# Reading a nanobody interface on FliS, one mutant at a time

The surface covered here is a patch of helices on FliS, a chaperone that binds flagellin before export. At its middle lie the greasy side chains of L27, L28 and I61. Around them sit acidic residues (D30, E34, D37) and basic ones (R35, K57, K115), with E18 and L19 on a nearby loop. A binder therefore meets an oily strip fringed with charge.

The target is the flagellar export chaperone FliS from Cellvibrionaceae: MSIAVTQAAVTMEDAGEELTPHQVIQLLLDGALERLDQAALQLRCGREQEAGKLMGKAIGIINGLRESLDFDRGGEMAVKLDTLYGYLIRRLSEAEVDTGEFVLAESCKMLGELKAGWDDMAA

The binder is a nanobody, numbered sequentially along its chain. The starting design is: EVQLLESGGGLVQPGGSLRLSCAASGRTSGEAAMGWFRQAPGKGREFVATIGWYRSTTYYGDSVKGRFTISRDNSKNTAYLQMNSLRAEDTAVYYCAAIVFPESGVVSGRINAYWGQGTQVTVSS

A model of the two together, with the target as the first chain:
Amino acid sequence: MSIAVTQAAVTMEDAGEELTPHQVIQLLLDGALERLDQAALQLRCGREQEAGKLMGKAIGIINGLRESLDFDRGGEMAVKLDTLYGYLIRRLSEAEVDTGEFVLAESCKMLGELKAGWDDMAA
Amino acid sequence: EVQLLESGGGLVQPGGSLRLSCAASGRTSGEAAMGWFRQAPGKGREFVATIGWYRSTTYYGDSVKGRFTISRDNSKNTAYLQMNSLRAEDTAVYYCAAIVFPESGVVSGRINAYWGQGTQVTVSS
């Protein structure tokens, strides 16, 4: 494997123009789930600070999903999603060390079911 | 601070195969989904594939489903794109991307990424 890069300044750019809104939501849901899964792993390994950091990142993603809801077009589904996201944010924000594994398992299950339904919808 | 090193591009005949590699390094490489995008001459950048870093969940563009496979090796922080049954329309510069979330929510239709320099894939008889 040869390396030709001598001085690469990698810049962060908006990639959203190349993705559909359906794909953006897929990535956000997957990103939140990934962080919750890893938080649970870190907590089981006794790495409480790392678990909390990952939970915070997941909360940020879920809040972004919540803020992106379109109640005018989404109707009852948007209301149900708003309730779900609010519940998840509250549970994750209030989790203690002794309840963290349960909260994470609950959150992964709930968000995972949502993601599975989202992935099954037409783009 | 994030570096993406692409390799594996080249010239190949129709029906052939290539495997692209993207080695990621830096502070965000372990938290990001990895992806491939491509840009053909005179066209905008097109989504090809992404893979989640922890769950390995994959997504593909419609034009490449069934022909391309994205995978990862976490021990090397490297994502791979196996491209089979290549066609002339697959000719493009292929960009690796480390897809990241901003500090707060993502505006609908927008996702940020660190981009590699690109590697040329040319499918020609």
């Amino acid at each position: 494997m040869s390396i030709a890069v001598t001085q690469a300044a990698v810049t962060m750019e908006d990639a959203g123009e190349e993705l559909t809104p359906h794909q953006v939501i897929q990535l956000l849901l997957d990103g939140a789930l990934e962080r919750l899964d890893q938080a649970a792993l870190q907590l089981r390994c006794g790495r409480e600070q790392e678990a909390g950091k990952l939970m915070g990142k997941a909360i940020g993603i879920i809040n972004g999903l919540r803020e992106s809801l379109d109640f005018d077009r989404g109707g009852e589904m948007a209301v149900k999603l708003d309730t779900l996201y609010g519940y998840l944010i509250r549970r994750l924000s209030e989790a203690e060390v002794d309840t963290g594994e349960f909260v994470l398992a609950e959150s992964c299950k709930m968000l995972g079911e949502l993601k599975a339904g989202w992935d099954d919808m037409a783009a | 601070e994030v570096q993406l090193l692409e390799s594996g591009g080249g010239l190949v005949q129709p029906g052939g195969s290539l495997r692209l590699s993207c080695a990621a390094s830096g502070r965000t490489s372990g938290e990001a989904a990895m992806g491939w995008f491509r840009q053909a001459p005179g066209k905008g950048r097109e989504f090809v594939a992404t893979i989640g870093w922890y769950r390995s969940t994959t997504y593909y563009g419609d034009s490449v489903k069934g022909r391309f496979t994205i995978s990862r090796d976490n021990s090397k922080n490297t994502a791979y794109l196996q491209m089979n049954s290549l066609r002339a329309e697959d000719t493009a510069v292929y960009y690796c991307a480390a897809i990241v979330f901003p500090e707060s929510g993502v505006v609908s239709g927008r996702i940020n990424a660190y981009w590699g320099q690109g590697t040329q894939v040319t499918v020609s008889s």

In the starting model, the binder's F101 sits against L27, L28 and I61, its E31 forms a salt bridge with K57, and its R55 forms one with D37. All structures, gains, losses and ties below come from computation; none has been measured in a laboratory.

Each mutant is built on the best design so far. Try to guess each outcome before reading the result.

## 1. W53A/P102N

W53, in CDR2, makes a hydrogen bond to the target's E34 through its backbone. P102, in CDR3, has no steady target contact. What happens when the large ring becomes a small methyl group and the proline becomes a polar asparagine?

Result: a predicted gain, so both changes are carried forward. A53 keeps the backbone hydrogen bond to E34, and N102 lightly meets G60 and I61. The binder shifts, and Y59 gains a hydrogen bond to D119. Tryptophan's bulk was probably not essential, since its listed bond came from the backbone, but the two changes can't be separated.

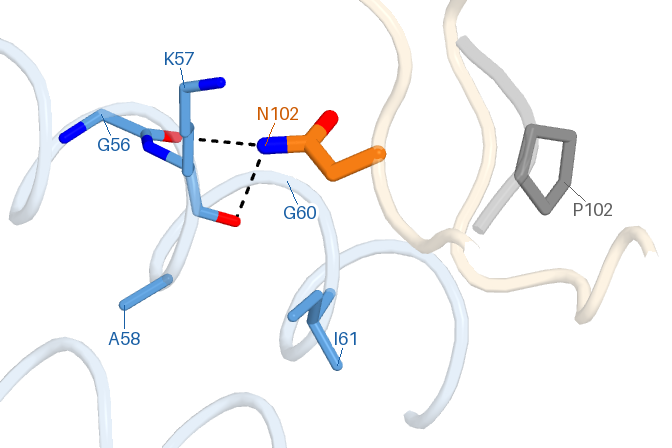
Close-up of P102N near the target's G56, K57, A58, G60 and I61, with the old side chain gray, the new one orange and the target's residues blue; the old binder is laid onto the new pose. Here and below, any dashes link polar atoms that lie close in one sampled model; only those that persist from model to model count as bonds in the text.

## 2. R110N/I111K

Both residues are in CDR3. R110 forms a salt bridge with the target's E13, while I111 rests on V24, L27 and L28. Can this part of the loop trade a charge for a neutral polar group, and an oily side chain for a charged one?

Result: a large predicted loss; the best design so far is unchanged. N110 only grazes D14, A15 and E18, and K111 finds no steady partner. The likely reason is that lysine's charge is poorly suited to the greasy surface that isoleucine covered.

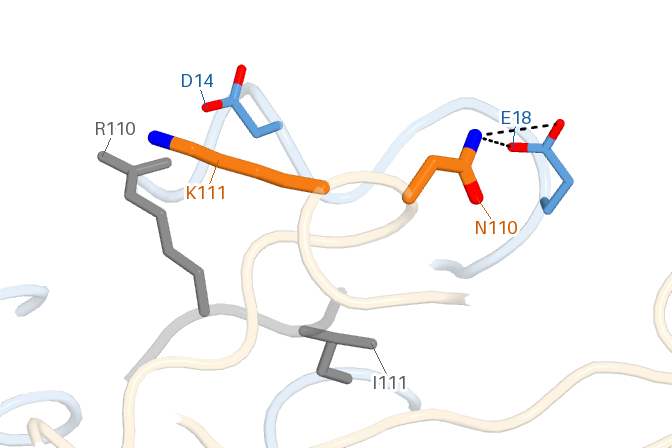
Close-up of R110N/I111K near the target's D14 and E18, with the old binder laid onto the new pose.

## 3. E31D/R55F

E31, in CDR1, pairs with K57 and also bonds to R35 through its backbone. R55, in CDR2, forms salt bridges with D30 and D37 and lies along L33 and E34. Is a shorter acid enough at 31, and can an aromatic ring stand in for arginine at 55?

Result: a predicted loss, and neither change is kept. D31 still pairs with K57 and adds R35. F55 rests against E34 and D37 but has no charge to offer them. Losing arginine's positive charge beside these acids is a plausible cause.

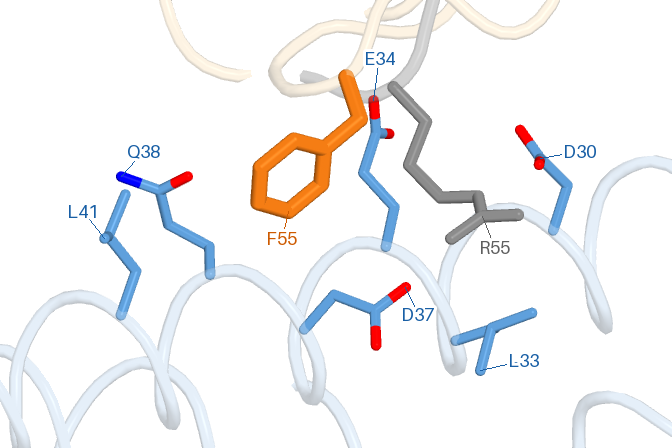
Close-up of R55F with the target's D30, L33, E34, D37, Q38 and L41.

## 4. Y59N/R110S

Y59, in CDR2, lies over Q26, L27 and D119 and hydrogen-bonds to K115 and D119. R110 again pairs with E13. Would smaller polar side chains serve at both positions?

Result: a predicted loss, leaving the best design so far as it was. N59 keeps only a hydrogen bond, now to D30, and S110 touches nothing steadily. The pose also moves, and F47 leaves L19. Asparagine is probably too small to replace tyrosine's broad contact, though the share of each change is unknown.

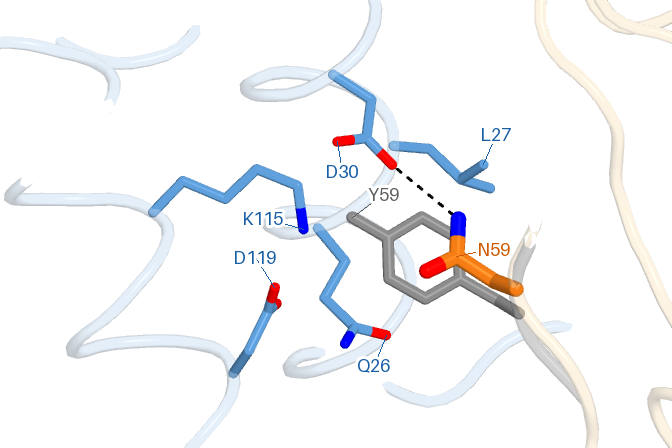
Close-up of Y59N with the target's Q26, L27, D30, K115 and D119.

## 5. R55K/G109S

R55 has the same acidic partners as before, D30 and D37. G109, in CDR3, lightly meets L28 and G64. Does lysine, which keeps the positive charge, do arginine's job, and is there room for a serine at 109?

Result: a large predicted loss; neither change carries forward. K55 has no steady target contact, while S109 rests on I61. The binder shifts, and E31 loses its bonds to R35 and K57. A positive charge alone does not seem to hold this site, but the serine may share the blame.

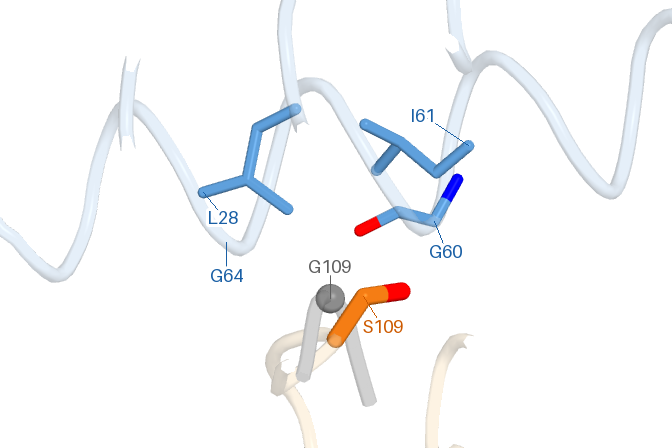
Close-up of G109S with the target's L28, G60, I61 and G64.

## 6. Y54K/I111G

Y54, in CDR2, lies across E34, R35 and Q38, with a backbone hydrogen bond to E34. I111 covers V24, L27 and L28. What if the first becomes a flexible cation and the second loses its side chain altogether?

Result: a large predicted loss, and the best design so far stands. The model gives no trustworthy placement for this mutant, so its new contacts can't be read. Glycine's missing side chain would leave the oily patch less covered, which may contribute.

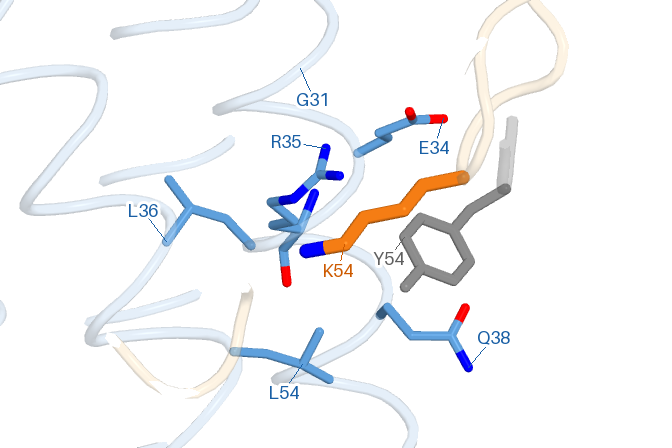
Close-up of Y54K with the target's G31, E34, R35, L36, Q38 and L54, the mutant laid onto the earlier design's pose.

## 7. G52T/F101Y

G52, in CDR2, just reaches D30 and E34. F101, in CDR3, sits against L27, L28, G31, R35 and I61. Each change adds a hydroxyl group: does the surface have a use for them?

Result: a predicted gain, and both changes join the best design so far. T52 rests on D30 and hydrogen-bonds to E34. Y101 keeps all of phenylalanine's contacts, and its side chain adds a hydrogen bond to the backbone of L27. The extra polar contacts probably help, although T57 loses its own contacts with D30.

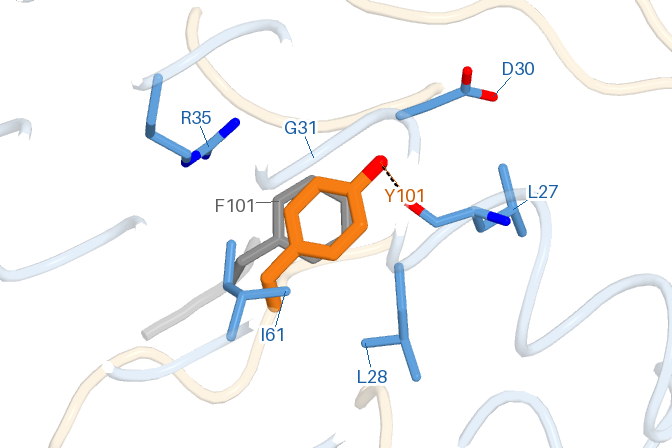
Close-up of F101Y with the target's L27, L28, D30, G31, R35 and I61.

## 8. Y54F/S104G

Y54 lies against E34 and Q38 and bonds to E34 through its backbone. S104, in CDR3, has no steady target contact. Does it matter if both lose their hydroxyl groups?

Result: no predicted change, so the best design so far is kept. F54 repeats tyrosine's listed contacts, and G104 remains without any. The hydroxyl at 54 is probably not critical, even though E103 loses its contacts with R35 and K57.

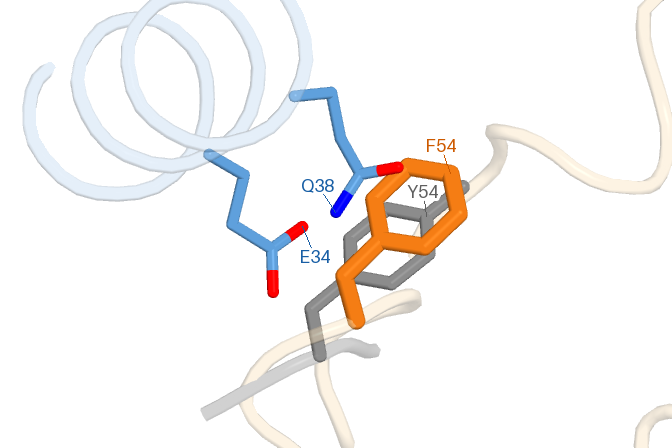
Close-up of Y54F with the target's E34 and Q38.

## 9. Y101R/S104Y

Y101 covers L27, L28, G31, R35 and I61 and bonds to the backbone of L27. S104 still touches nothing steadily. Can arginine replace the ring at 101 while a new ring arrives at 104?

Result: a large predicted loss, with neither change retained. Neither R101 nor Y104 makes a steady target contact. Arginine's charge likely suits neither the oily residues nor the target's own R35.

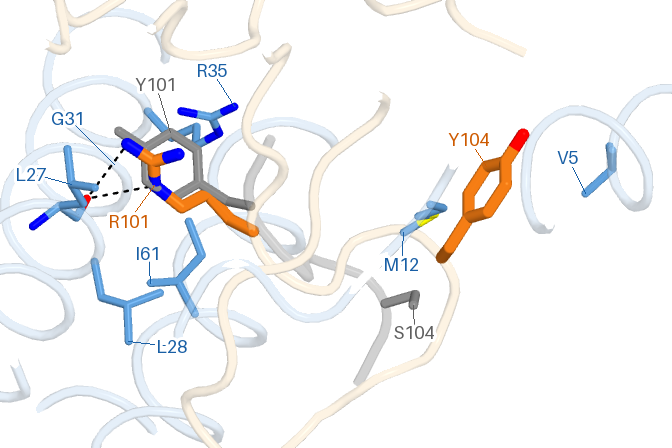
Close-up of Y101R/S104Y with the target's V5, M12, L27, L28, G31, R35 and I61.

## 10. Y59R/Y101H

Y59 now rests on Q26, L27 and D30 and hydrogen-bonds to D30 and K115. Y101 keeps its wide greasy contact. Might a cation at 59 exploit the nearby acids, with a smaller, more polar ring at 101?

Result: a predicted loss; the best design so far does not move. R59 does form salt bridges with D30 and D119, but it also sits near the like-charged K115. H101 keeps L28, G31 and I61 but loses L27 and R35. Repulsion from K115 may offset the new pairs.

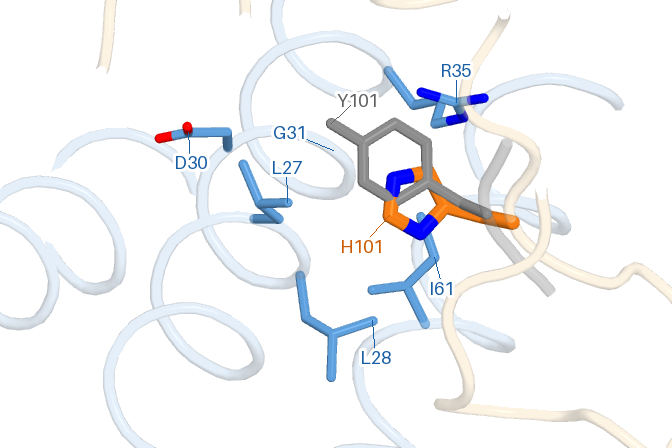
Close-up of Y101H with the target's L27, L28, D30, G31, R35 and I61.

## 11. G105N/S108N

Both residues are in CDR3. G105 hydrogen-bonds to N63 through its backbone, and S108 skims G64 and E67. What do two larger polar side chains do here?

Result: no predicted change, and the earlier residues stay. N105 gives up N63 and meets M12 instead, while N108 skims G64, E67 and S68. The contacts are rearranged rather than clearly improved, which fits a tie.

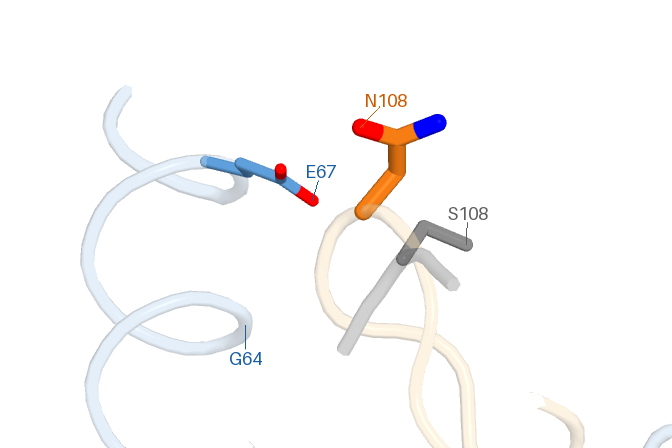
Close-up of S108N with the target's G64 and E67.

## 12. Y59R/Y114R

Y59 has the same partners, Q26, L27, D30 and K115. Y114, near the end of CDR3, has no steady target contact. How does arginine at 59 fare with a second arginine at 114?

Result: a predicted loss, and the best design so far remains in place. R59 again pairs with D30 and D119 close to K115, and R114 touches nothing steadily. Like charges near K115 are again a possible cause, but the role of 114 is untested alone.

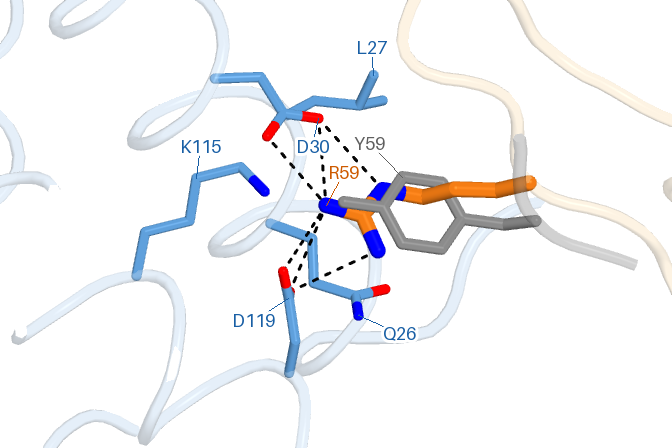
Close-up of Y59R with the target's Q26, L27, D30, K115 and D119.

## 13. Y59L/E103D

Y59 combines greasy contact with hydrogen bonds to D30 and K115. E103, in CDR3, pairs with R35 and lies against K57. Can leucine manage without the hydrogen bonds, and aspartate with a shorter reach?

Result: no predicted change, so neither is adopted. L59 rests on Q23, Q26 and L27, while D103 only skims G60. Leucine's oily contact may make up for the lost polar bonds.

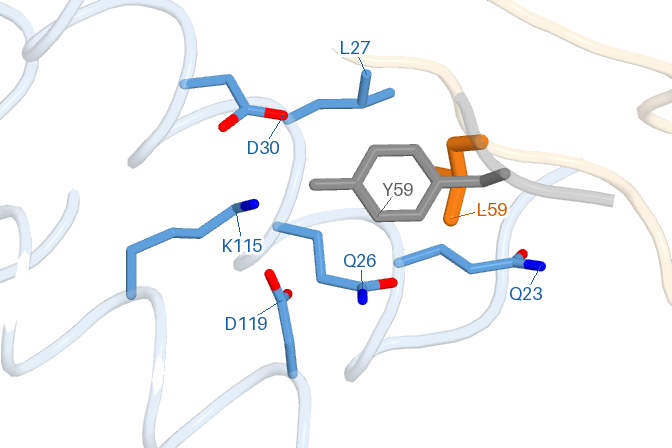
Close-up of Y59L with the target's Q23, Q26, L27, D30, K115 and D119.

## 14. Y54H/Y59W

Y54 lies on E34 and Q38; Y59 bridges Q26, L27, D30 and K115. Do other aromatic rings work in both places?

Result: a large predicted loss; both tyrosines stay. H54 reproduces the listed contacts of Y54. W59 keeps Q26 and L27 but loses D30 and K115, and E31 lets go of R35 and K57. Tryptophan's larger size may fit poorly, though the contacts don't fully explain so big a drop.

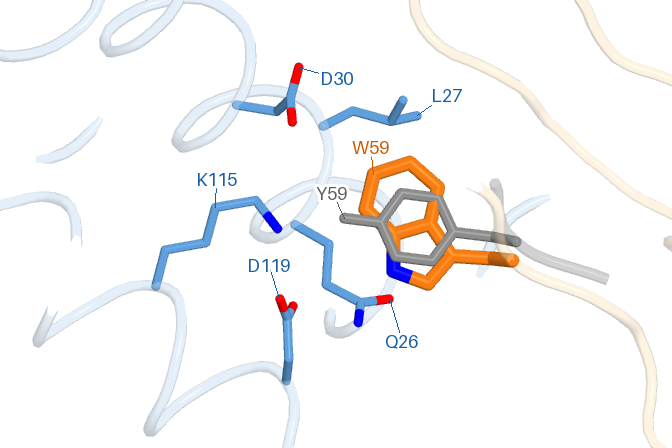
Close-up of Y59W with the target's Q26, L27, D30, K115 and D119.

## 15. Y59W/Y101Q

The same tryptophan replaces Y59, this time alongside glutamine at 101, where tyrosine covers the oily strip and bonds to the backbone of L27. Is that hydrogen bond enough by itself?

Result: a large predicted loss, with no update to the best design so far. W59 meets Q26, L27 and D30. Q101 keeps the bond to L27's backbone but loses all the listed packing. Glutamine probably offers too little greasy surface here.

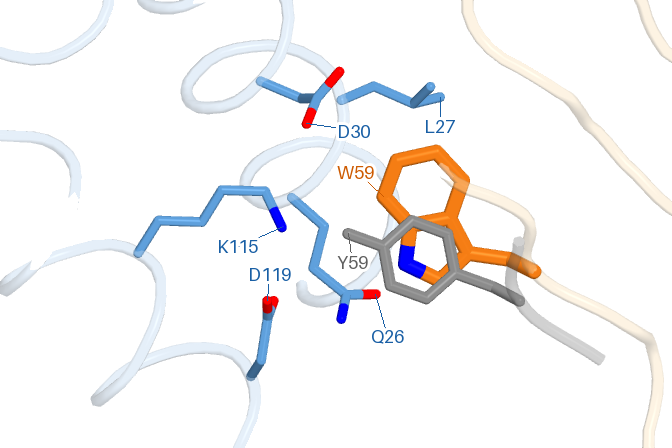
Close-up of Y59W with the target's Q26, L27, D30, K115 and D119.

## 16. T52N/Y59D

T52 rests on D30 and hydrogen-bonds to E34, and Y59 keeps its mixed set of partners. What follows from an amide at 52 and an acid at 59?

Result: a large predicted loss, so both changes are dropped. N52 retains contact with E34 only, and D59 has no steady contact. The pose shifts, and F37, R45 and F47 lose contacts around E18 and L19. Aspartate's negative charge is likely unwelcome near D30 and D119.

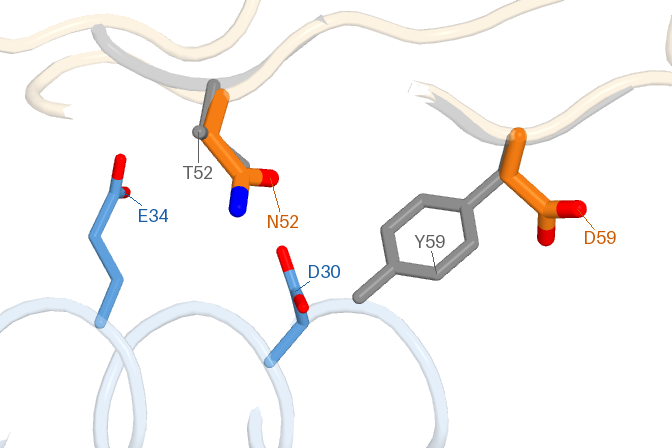
Close-up of Y59D/T52N with the target's D30 and E34, the old binder laid onto the new pose.

## 17. R110L/A113Y

R110 now only brushes L28, and A113, also in CDR3, lightly meets E13 and A15. Does the loop benefit from an oily side chain at 110 and a large aromatic at 113?

Result: a predicted gain, and both changes enter the best design so far. L110 settles on V24, L28 and G64. Y113 lies against E18 and L19, and its side chain hydrogen-bonds to the backbone of L19. Leucine probably suits its greasy neighbors better than arginine did, but the gain belongs to the pair.

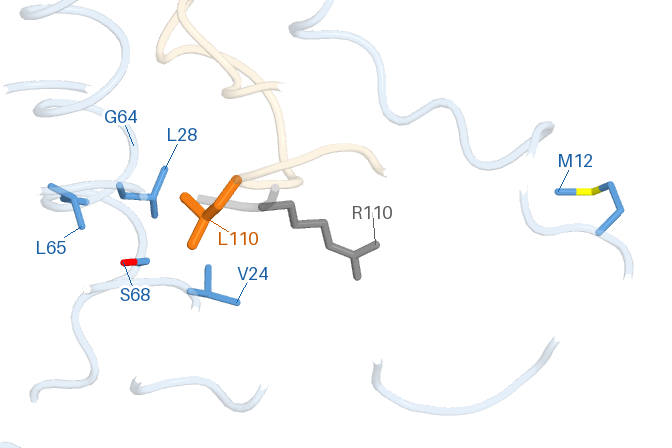
Close-up of R110L with the target's M12, V24, L28, G64, L65 and S68.

## 18. Y101L/V107S

Y101 keeps its broad contact and its bond to L27's backbone. V107, in CDR3, has no steady target contact. Can a simple oily side chain replace the ring while serine takes over at 107?

Result: no predicted change, and the best design so far stays as it is. L101 still covers L28, G31 and I61 without the hydrogen bond, and S107 skims E67. Greasy contact at 101 may matter more than that one bond.

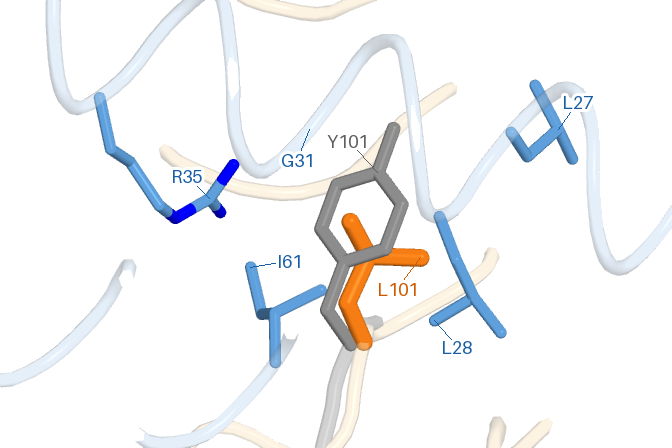
Close-up of Y101L with the target's L27, L28, G31, R35 and I61.

## The final design

The overall best is the mutant from section 17, which carries W53A, P102N, G52T, F101Y, R110L and A113Y. It shows a large predicted gain over the starting design, and its modelled interface is confident. The final sequence is: EVQLLESGGGLVQPGGSLRLSCAASGRTSGEAAMGWFRQAPGKGREFVATITAYRSTTYYGDSVKGRFTISRDNSKNTAYLQMNSLRAEDTAVYYCAAIVYNESGVVSGLINYYWGQGTQVTVSS

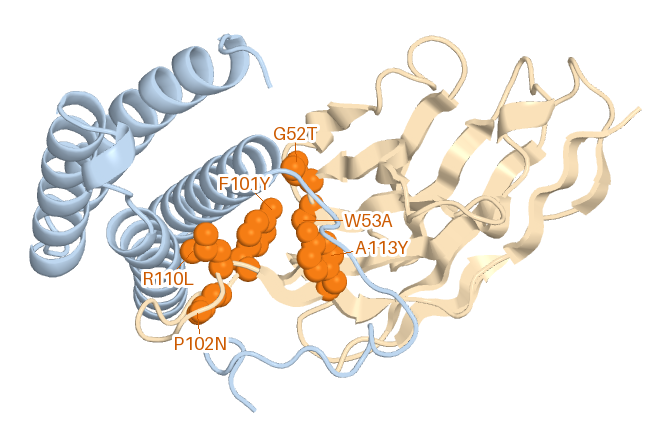
The whole final complex, with the target pale blue, the binder pale orange and the side chains that differ from the start shown as orange spheres.

## What this target wants from a binder

The predictions favor an oily CDR3 against the target's central strip. Position 101 wants a greasy, preferably aromatic side chain: tyrosine arrives with a gain and leucine holds level, while the mutants with arginine, histidine or glutamine all lose. Position 111 favors isoleucine, since lysine and glycine both appear in large losses. Leucine at 110 and tyrosine at 113 are favored as a pair, reaching V24 and L28, and E18 and L19.

CDR2 handles the mixed edge. Tyrosine at 59 combines greasy and polar contact; leucine ties in company with E103D, whereas mutants with asparagine, arginine, tryptophan or aspartate there lose. At 55, arginine faces acidic residues, and neither phenylalanine nor lysine replaces it successfully. Position 54 accepts phenylalanine as well as tyrosine, while lysine and histidine appear only in large losses. Threonine at 52 and alanine at 53 come with gains, and E31 supplies a negative charge for K57.

What to avoid, then, is charge over the oily strip, and an acid at 59 beside the target's own acids. Most changes were tried in pairs, so these remain leanings rather than proven rules for single positions.